The target was a lipoprotein with a Yx(FWY)xxD motif, from Alphaproteobacteria.

Target sequence: MNRFFTMTAAATAALTLAACDAYAAGHASSDVKTSDAGYFTDGHDMTLYTFDKDEAGKSNCNAGCAKAWPPLLVESDKPLPEGFSVISRKNGDQQIAYKDQPLYLWIQDKKPGQTTGDGVQGVWHIAKP

Starting minibinder: QLSPEEIREELFRLIKAFSAEVRAQGRDDLLERFLIFVYDAMEIGSFEEVLRQVRAFIERARQ

The two are predicted to dock like this:
């Protein structure tokens, strides 16, 4: 007599993205913010700037320029706010832009709230909405 | 003897002041050449070396 049938209880584990949500919370910081004064800052409240010689979606501040004006690079996996995007630099780094204008820091700003890069050489401006 | 920070501060003070002078004179070609010169110098040199080069550029431009 046939005894080939065995009942098998198959527990189907639902694939959950909960394990994919185990991000490193200690690394999470905002890459860009709007200050109370209405201009853009990085996640450490340092003022951001635009460069008049840039083109839409393209940085023309490379090499020695980037020593003085460090590009604002993508550092977190978090989505950027509306109006912000990512551009590729010549060296492959991913720079944050606002309305296609690449964003930078200024090495002479030493603490949050400083805006000493505004008007430098007539081509650097505080980044605003 | 200037510290690295003081050298950087003096360098950017000169860059800002000379750029403003040249803009006020309406010498847009010189302003563009100075912009390019400064960042090209920063590519290969320390800020101390760039400061020397910027001072020399300004001196030559005023002759």
């Amino acid at each position: 007599m046939n005894r080939f049938f065995t009942m098998t209880a198959a527990a189907t584990a639902a694939l959950t993205l909960a394990a994919c949500d185990a991000y490193a919370a200690g690394h999470a910081s905002s890459d860009v913010k709007t200050s109370d004064a209405g201009y853009f800052t990085d996640g450490h409240d340092m003022t951001l700037y635009t460069f008049d010689k840039d083109e839409a979606g393209k940085s023309n501040c490379n090499a020695g320029c980037a020593k003085a004006w460090p590009p604002l690079l993508v550092e977190s996996d978090k989505p950027l706010p509306e109006g912000f995007s990512v551009i590729s630099r010549k060296n492959g780094d991913q720079q944050i832009a606002y309305k296609d204008q690449p964003l930078y820091l200024w090495i002479q700003d030493k603490k949050p709230g400083q805006t000493t890069g505004d008007g430098v050489q007539g081509v650097w401006h505080i980044a605003k909405p | 003897q200037l510290s690295p920070e003081e050298i950087r501060e003096e360098l950017f003070r000169l860059i800002k002041a000379f750029s403003a002078e040249v803009r006020a004179q309406g010498r847009d070609d010189l302003l563009e050449r100075f912009l390019i010169f400064v960042y090209d110098a920063m590519e290969i040199g320390s800020f101390e070396e760039v400061l020397r080069q910027v001072r020399a550029f300004i001196e030559r431009a005023r002759q």

However plausible, the structures and binding effects below were all computed, and none was measured.

Aspartate in place of the binder's Ile36, with leucine in place of both Tyr39 and Met42: a worse predicted binder. Tyr39, on helix 2, had rested against the target's Gly64, Cys65 and Trp69 and hydrogen-bonded to its Trp69, Gln121 and Trp124. A leucine side chain cannot form such bonds, which may be why this mutant could not be placed reliably.

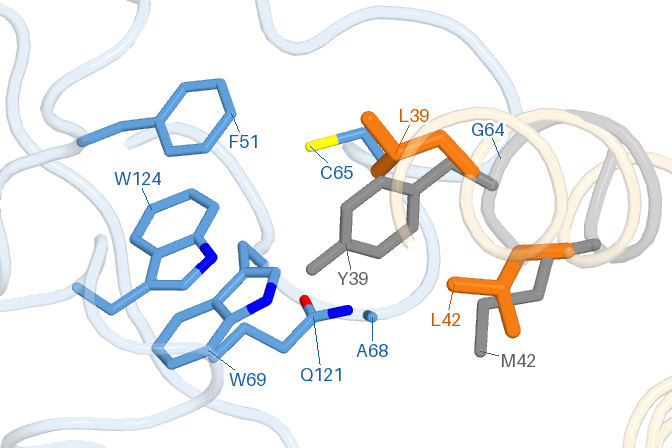
Leucine in place of Tyr39 and Met42, overlaid on the parent's pose near target Gly64 and Trp69, with old side chains gray, new ones orange and target residues blue. Throughout, dashed lines are the polar contacts of just the one model drawn; the text goes by what most predictions agree on, which may be fewer bonds.

What valine in place of Arg8 and leucine in place of Tyr39 and Met42 did to predicted binding was weaken it. Besides the tyrosine, this mutant gave up a helix 1 arginine that had hydrogen-bonded to the target's Gln108 and Ile107 backbone. No dependable complex emerged, and the starting design remained the parent sequence.

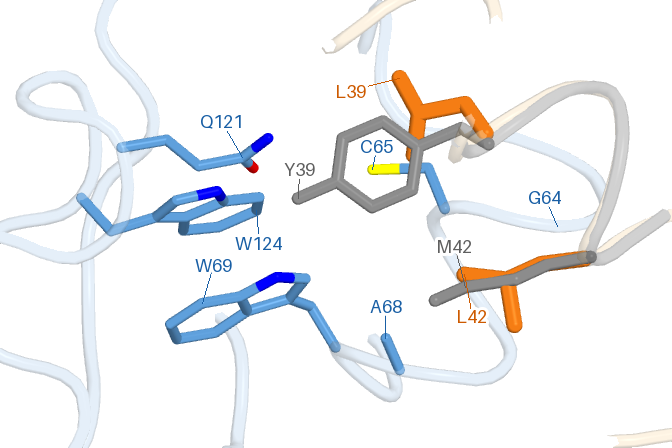
Leucine in place of Tyr39 and Met42, overlaid near target Cys65, Trp69 and Gln121.

Our model suggested that tryptophan in place of Arg8, serine in place of Ile15 and asparagine in place of Leu35 hindered recognition of the target. Ile15 and Leu35 had both leaned on target Gln121. Polar replacements probably covered it less well, although the new pose was uncertain.

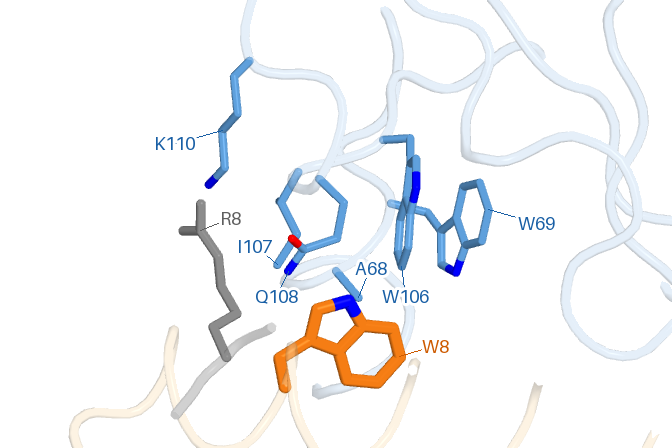
Tryptophan in place of Arg8, beside target Trp106, Ile107 and Gln108.

Aspartate in place of Glu9, arginine in place of Ala20 and leucine in place of Tyr39: a poorer binder in the model. Ala20 had had no stable partner, but Glu9 had formed a salt bridge with target Lys110. Shortening that acid may have compounded the loss of tyrosine; the structure was too uncertain to tell.

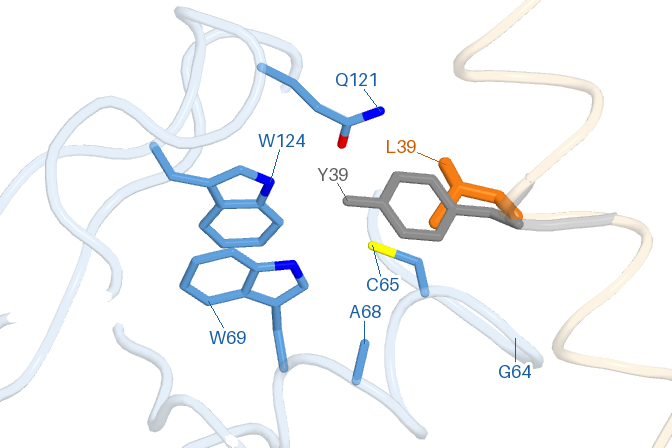
Leucine in place of Tyr39, overlaid near target Trp69, Gln121 and Trp124.

What lysine in place of Glu9 and Leu35, with tyrosine in place of Arg23, did to computed binding was reduce it. Glu9 had paired with target Lys110, and Leu35 had lain against target Lys53. Each new lysine could therefore have faced a like charge, though no trustworthy pose confirmed this.

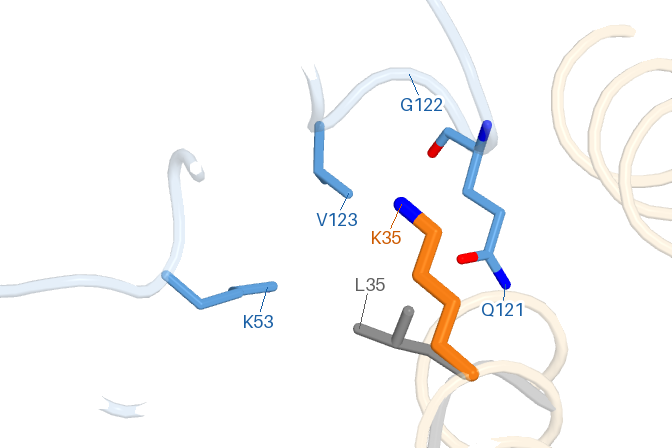
Lysine in place of Leu35, overlaid near target Lys53 and Gln121.

Our model suggested that aspartate in place of Ile36, leucine in place of Met42 and arginine in place of Gln53 enhanced recognition. Leu42 kept methionine's contact with target Gly64 and its backbone hydrogen bond to target Lys67, while positions 36 and 53 made no lasting contact before or after. These contacts did not explain the gain. All three mutations entered the parent sequence.

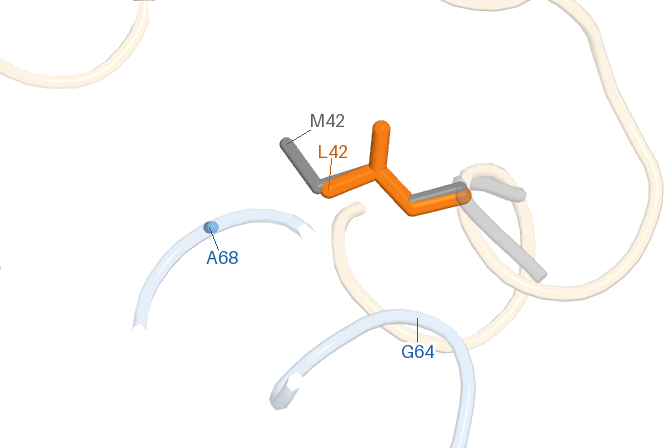
Leucine in place of Met42, beside target Gly64 and Ala68.

Valine in place of Leu35, asparagine in place of Glu43 and serine in place of Gly45: a far worse predicted binder. Leu35 had touched target Lys53 and Gln121, Glu43 had touched target Ala63, and Gly45 had only grazed target Lys67. The mutant found no convincing pose. Its loop may have needed glycine's backbone freedom, but that mutation was not isolated.

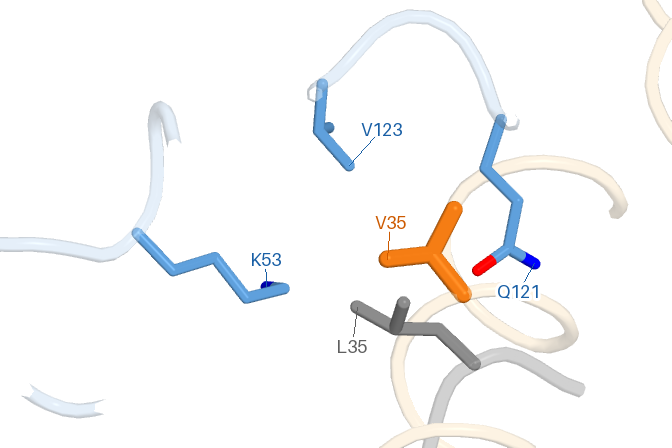
Valine in place of Leu35, beside target Lys53, Gln121 and Val123.

What alanine in place of Lys16 and Arg52, with leucine in place of Tyr39, did to modelled binding was weaken it greatly. In the parent sequence, Lys16 had hydrogen-bonded to the target's Thr116 backbone and lain along its Val120. Removing it together with Tyr39 plausibly loosened both helices, and their placement became unclear.

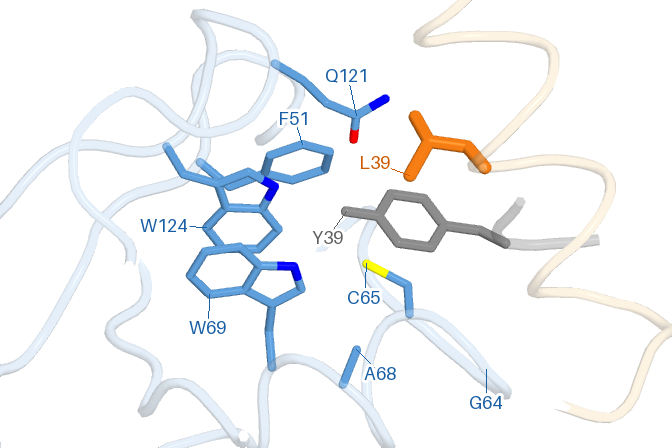
Leucine in place of Tyr39, beside target Phe51, Trp69 and Trp124.

The model indicated that asparagine in place of Leu35 and Tyr39, with glutamine in place of Glu43, severely hindered recognition. The original residues had spanned the target from Lys53 and Gln121 to Ala63 and Gly64. A row of amides probably left helix 2 too little nonpolar surface, and no reliable arrangement appeared.

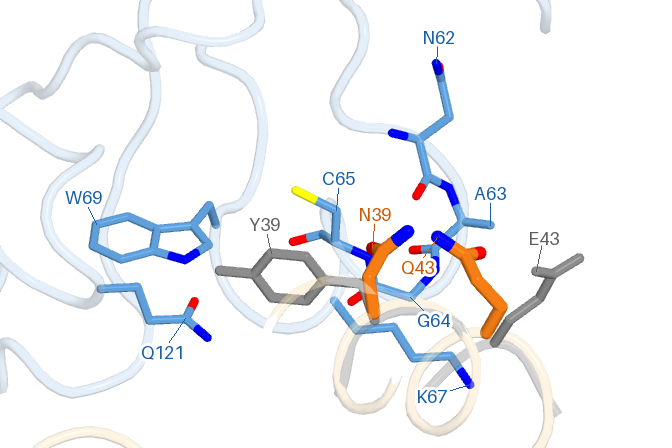
Asparagine in place of Tyr39 and glutamine in place of Glu43, overlaid near target Ala63, Gly64 and Trp69.

Threonine in place of Lys16, glutamate in place of Arg23 and glutamine in place of Leu42: a much weaker binder by prediction. The old side chains had met the target's Val120, Gly122 and Gly64, respectively. Shorter or more polar ones may have forfeited that packing, though the new contacts could not be assigned.

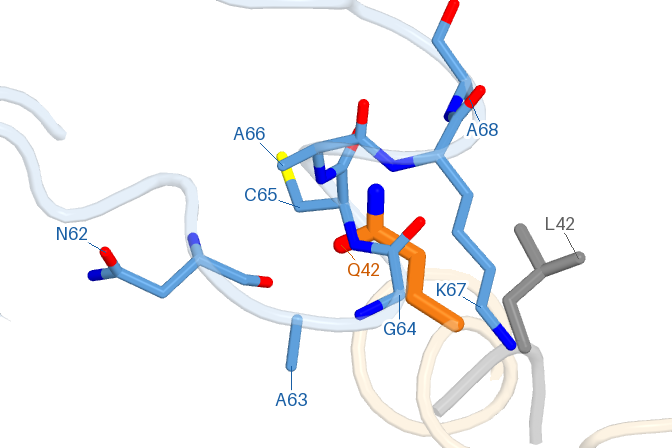
Glutamine in place of Leu42, overlaid near target Gly64, Cys65 and Lys67.

What valine in place of Leu35, leucine in place of Tyr39 and asparagine in place of Glu43 did to predicted binding was strengthen it greatly. Val35 retained target Lys53 and Gln121 and added Val123. Leu39 gave up tyrosine's hydrogen bonds and settled against target Phe51, Lys53 and Cys65, where an aromatic ring, a methylene chain and sulfur offer nonpolar surface. Asn43 traded contact with target Ala63 for hydrogen bonds to the target backbone at Asn60 and Asn62, a natural job for a short amide.

Elsewhere, Ser19 gained a hydrogen bond to target Gln121, Asp36 a salt bridge to target Lys53, and Leu42 a backbone-to-backbone bond with target Gly64, while Arg8 and Phe12 lost some contacts. Leu39 had previously appeared only in losing mutants, and Val35 and Asn43 had lost alongside Tyr39 and Ser45, so the three may have worked together to reseat helix 2. This mutant became the parent sequence.

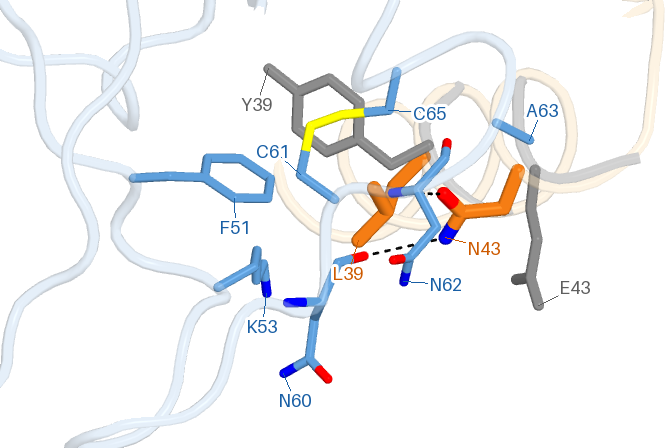
Leucine in place of Tyr39 and asparagine in place of Glu43, with the old binder overlaid, near target Phe51, Asn60 and Asn62.

Our model suggested that histidine in place of Leu31, phenylalanine in place of Val35 and arginine in place of Leu42 strongly hindered recognition. Leu31 had been peripheral, but Val35 and Leu42 had sat against the target, the latter bonded backbone to backbone with its Gly64 and Cys65. Larger residues may have crowded these sites; no secure pose was found.

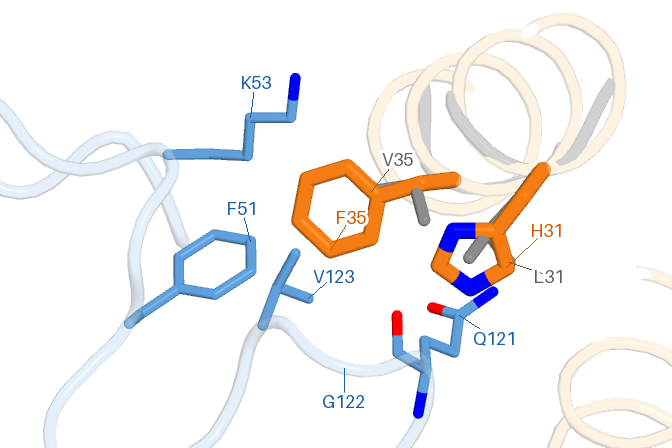
Phenylalanine in place of Val35 and histidine in place of Leu31, overlaid near target Lys53, Gln121 and Val123.

Asparagine in place of Glu9, glutamine in place of Glu32 and leucine in place of Val38: a far poorer computed binder. The amides removed the charges behind salt bridges to target Lys110 and Lys53, respectively, and leucine enlarged a residue that had skimmed target Gln121. With the pose unresolved, lost charge and added bulk both remained possible causes.

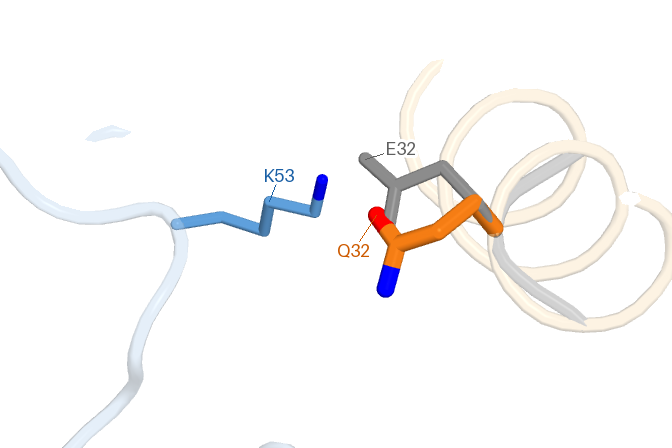
Glutamine in place of Glu32, overlaid near target Lys53.

What alanine in place of Arg8 and Arg52, with asparagine in place of Glu9, did to expected binding was strengthen it. Ala8 lost arginine's packing against target Ile107 but removed a positive charge near target Lys110, perhaps relieving repulsion. Asn9 kept the hydrogen bond to target Gln108 without the salt bridge, and position 52 had no persistent contact. All three were carried forward. Since asparagine was tolerated here, the preceding loss more likely involved Gln32 or Leu38, or the continued presence of Arg8.

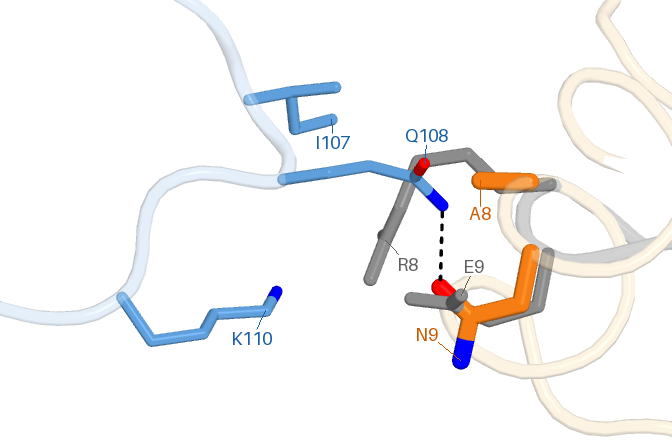
Alanine in place of Arg8 and asparagine in place of Glu9, beside target Ile107, Gln108 and Lys110.

The model indicated that threonine in place of Asn9 and Phe34, with phenylalanine in place of Leu39, greatly impaired recognition. Both threonines preserved their predecessors' contacts. Phe39 still met target Phe51 and Lys53 but exchanged Cys65 for Asn60. Meanwhile Ser19 lost target Gln121, and Phe12 replaced Lys16 against target Val120. The larger ring at 39, or the missing one at 34, may have shifted helix 1.

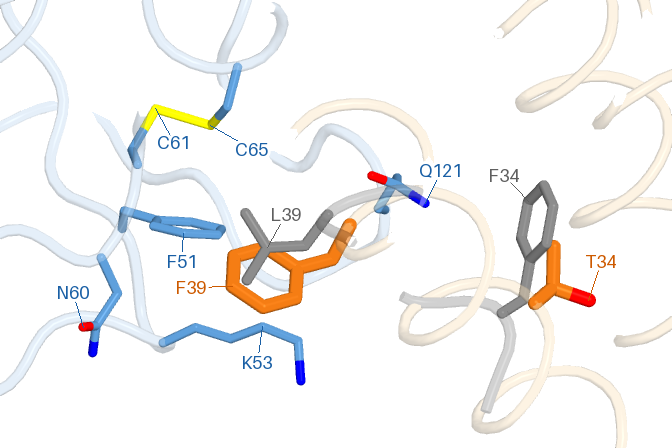
Phenylalanine in place of Leu39 and threonine in place of Phe34, beside target Phe51, Asn60 and Gln121.

Valine in place of Ala8, leucine in place of Val22 and glutamate in place of Gln25: a better predicted binder. Where alanine had only brushed target Gln108, Val8 packed against target Ile107, restoring a nonpolar contact without arginine's charge. Positions 22 and 25 had no consistent target partner but could have contributed indirectly. All three mutations were kept.

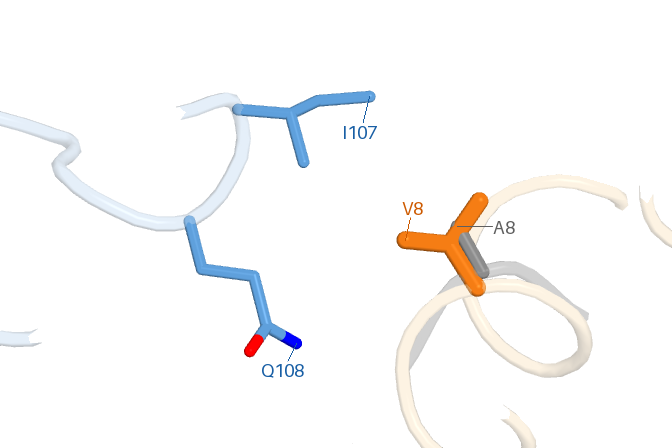
Valine in place of Ala8, beside target Ile107 and Gln108.

What asparagine in place of Ser19, glutamine in place of Glu32 and valine in place of Leu42 did to predicted binding was weaken it sharply. The mutations struck the residues holding the target's Gln121, Lys53 and Gly64–Cys65 backbone, and left no credible pose. Gln32 had now appeared in two heavy losses, which suggested, without proving, that the negative charge mattered.

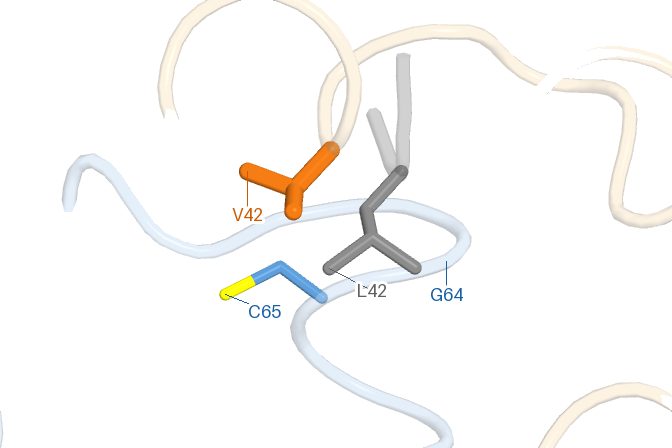
Valine in place of Leu42, beside target Gly64 and Cys65.

The best design overall was the mutant that introduced Val8, Leu22 and Glu25. It had a confidently modelled interface and was predicted to bind far better than the start.

Final sequence: QLSPEEIVNELFRLIKAFSAELRAEGRDDLLERFVDFVLDALNIGSFEEVLARVRAFIERARQ

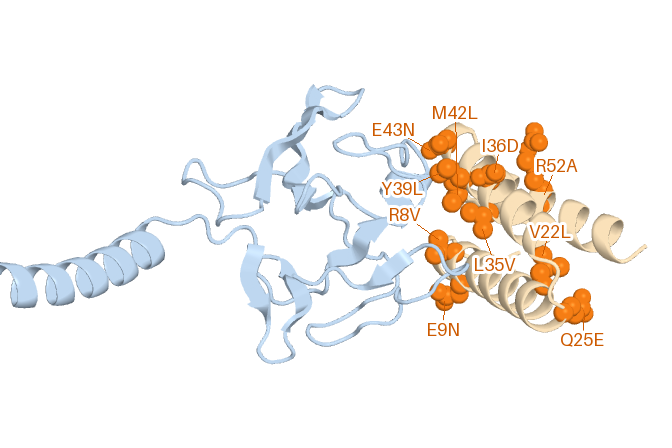
The final complex, with the target pale blue, the binder pale orange and side chains that differ from the start as orange spheres.

On helix 2, the predictions favored moderate aliphatic side chains: Val35 against target Lys53, Gln121 and Val123, Leu39 against target Phe51 and Cys65, and Leu42 along the target's Gly64–Cys65 backbone. These went with a short amide, Asn43, for the target backbone at Asn60 and Asn62, and two acids, Glu32 and Asp36, for target Lys53. Leu39 was favored only in company with Val35 and Asn43.

On helix 1, they favored nonpolar Val8 at target Ile107, hydrogen-bonding Asn9 and Lys16 at target Gln108, and Ile15 and the small polar Ser19 at target Gln121. The aromatic Phe12 and Phe47, never mutated, covered the area around target Ala68. Judged only from combined mutations, the predictions disfavored positive charge near target Lys53 or Lys110, polar or bulky replacements at 35 and 42, phenylalanine or asparagine at 39, and the loss of Lys16, Ser19, Glu32 or Gly45.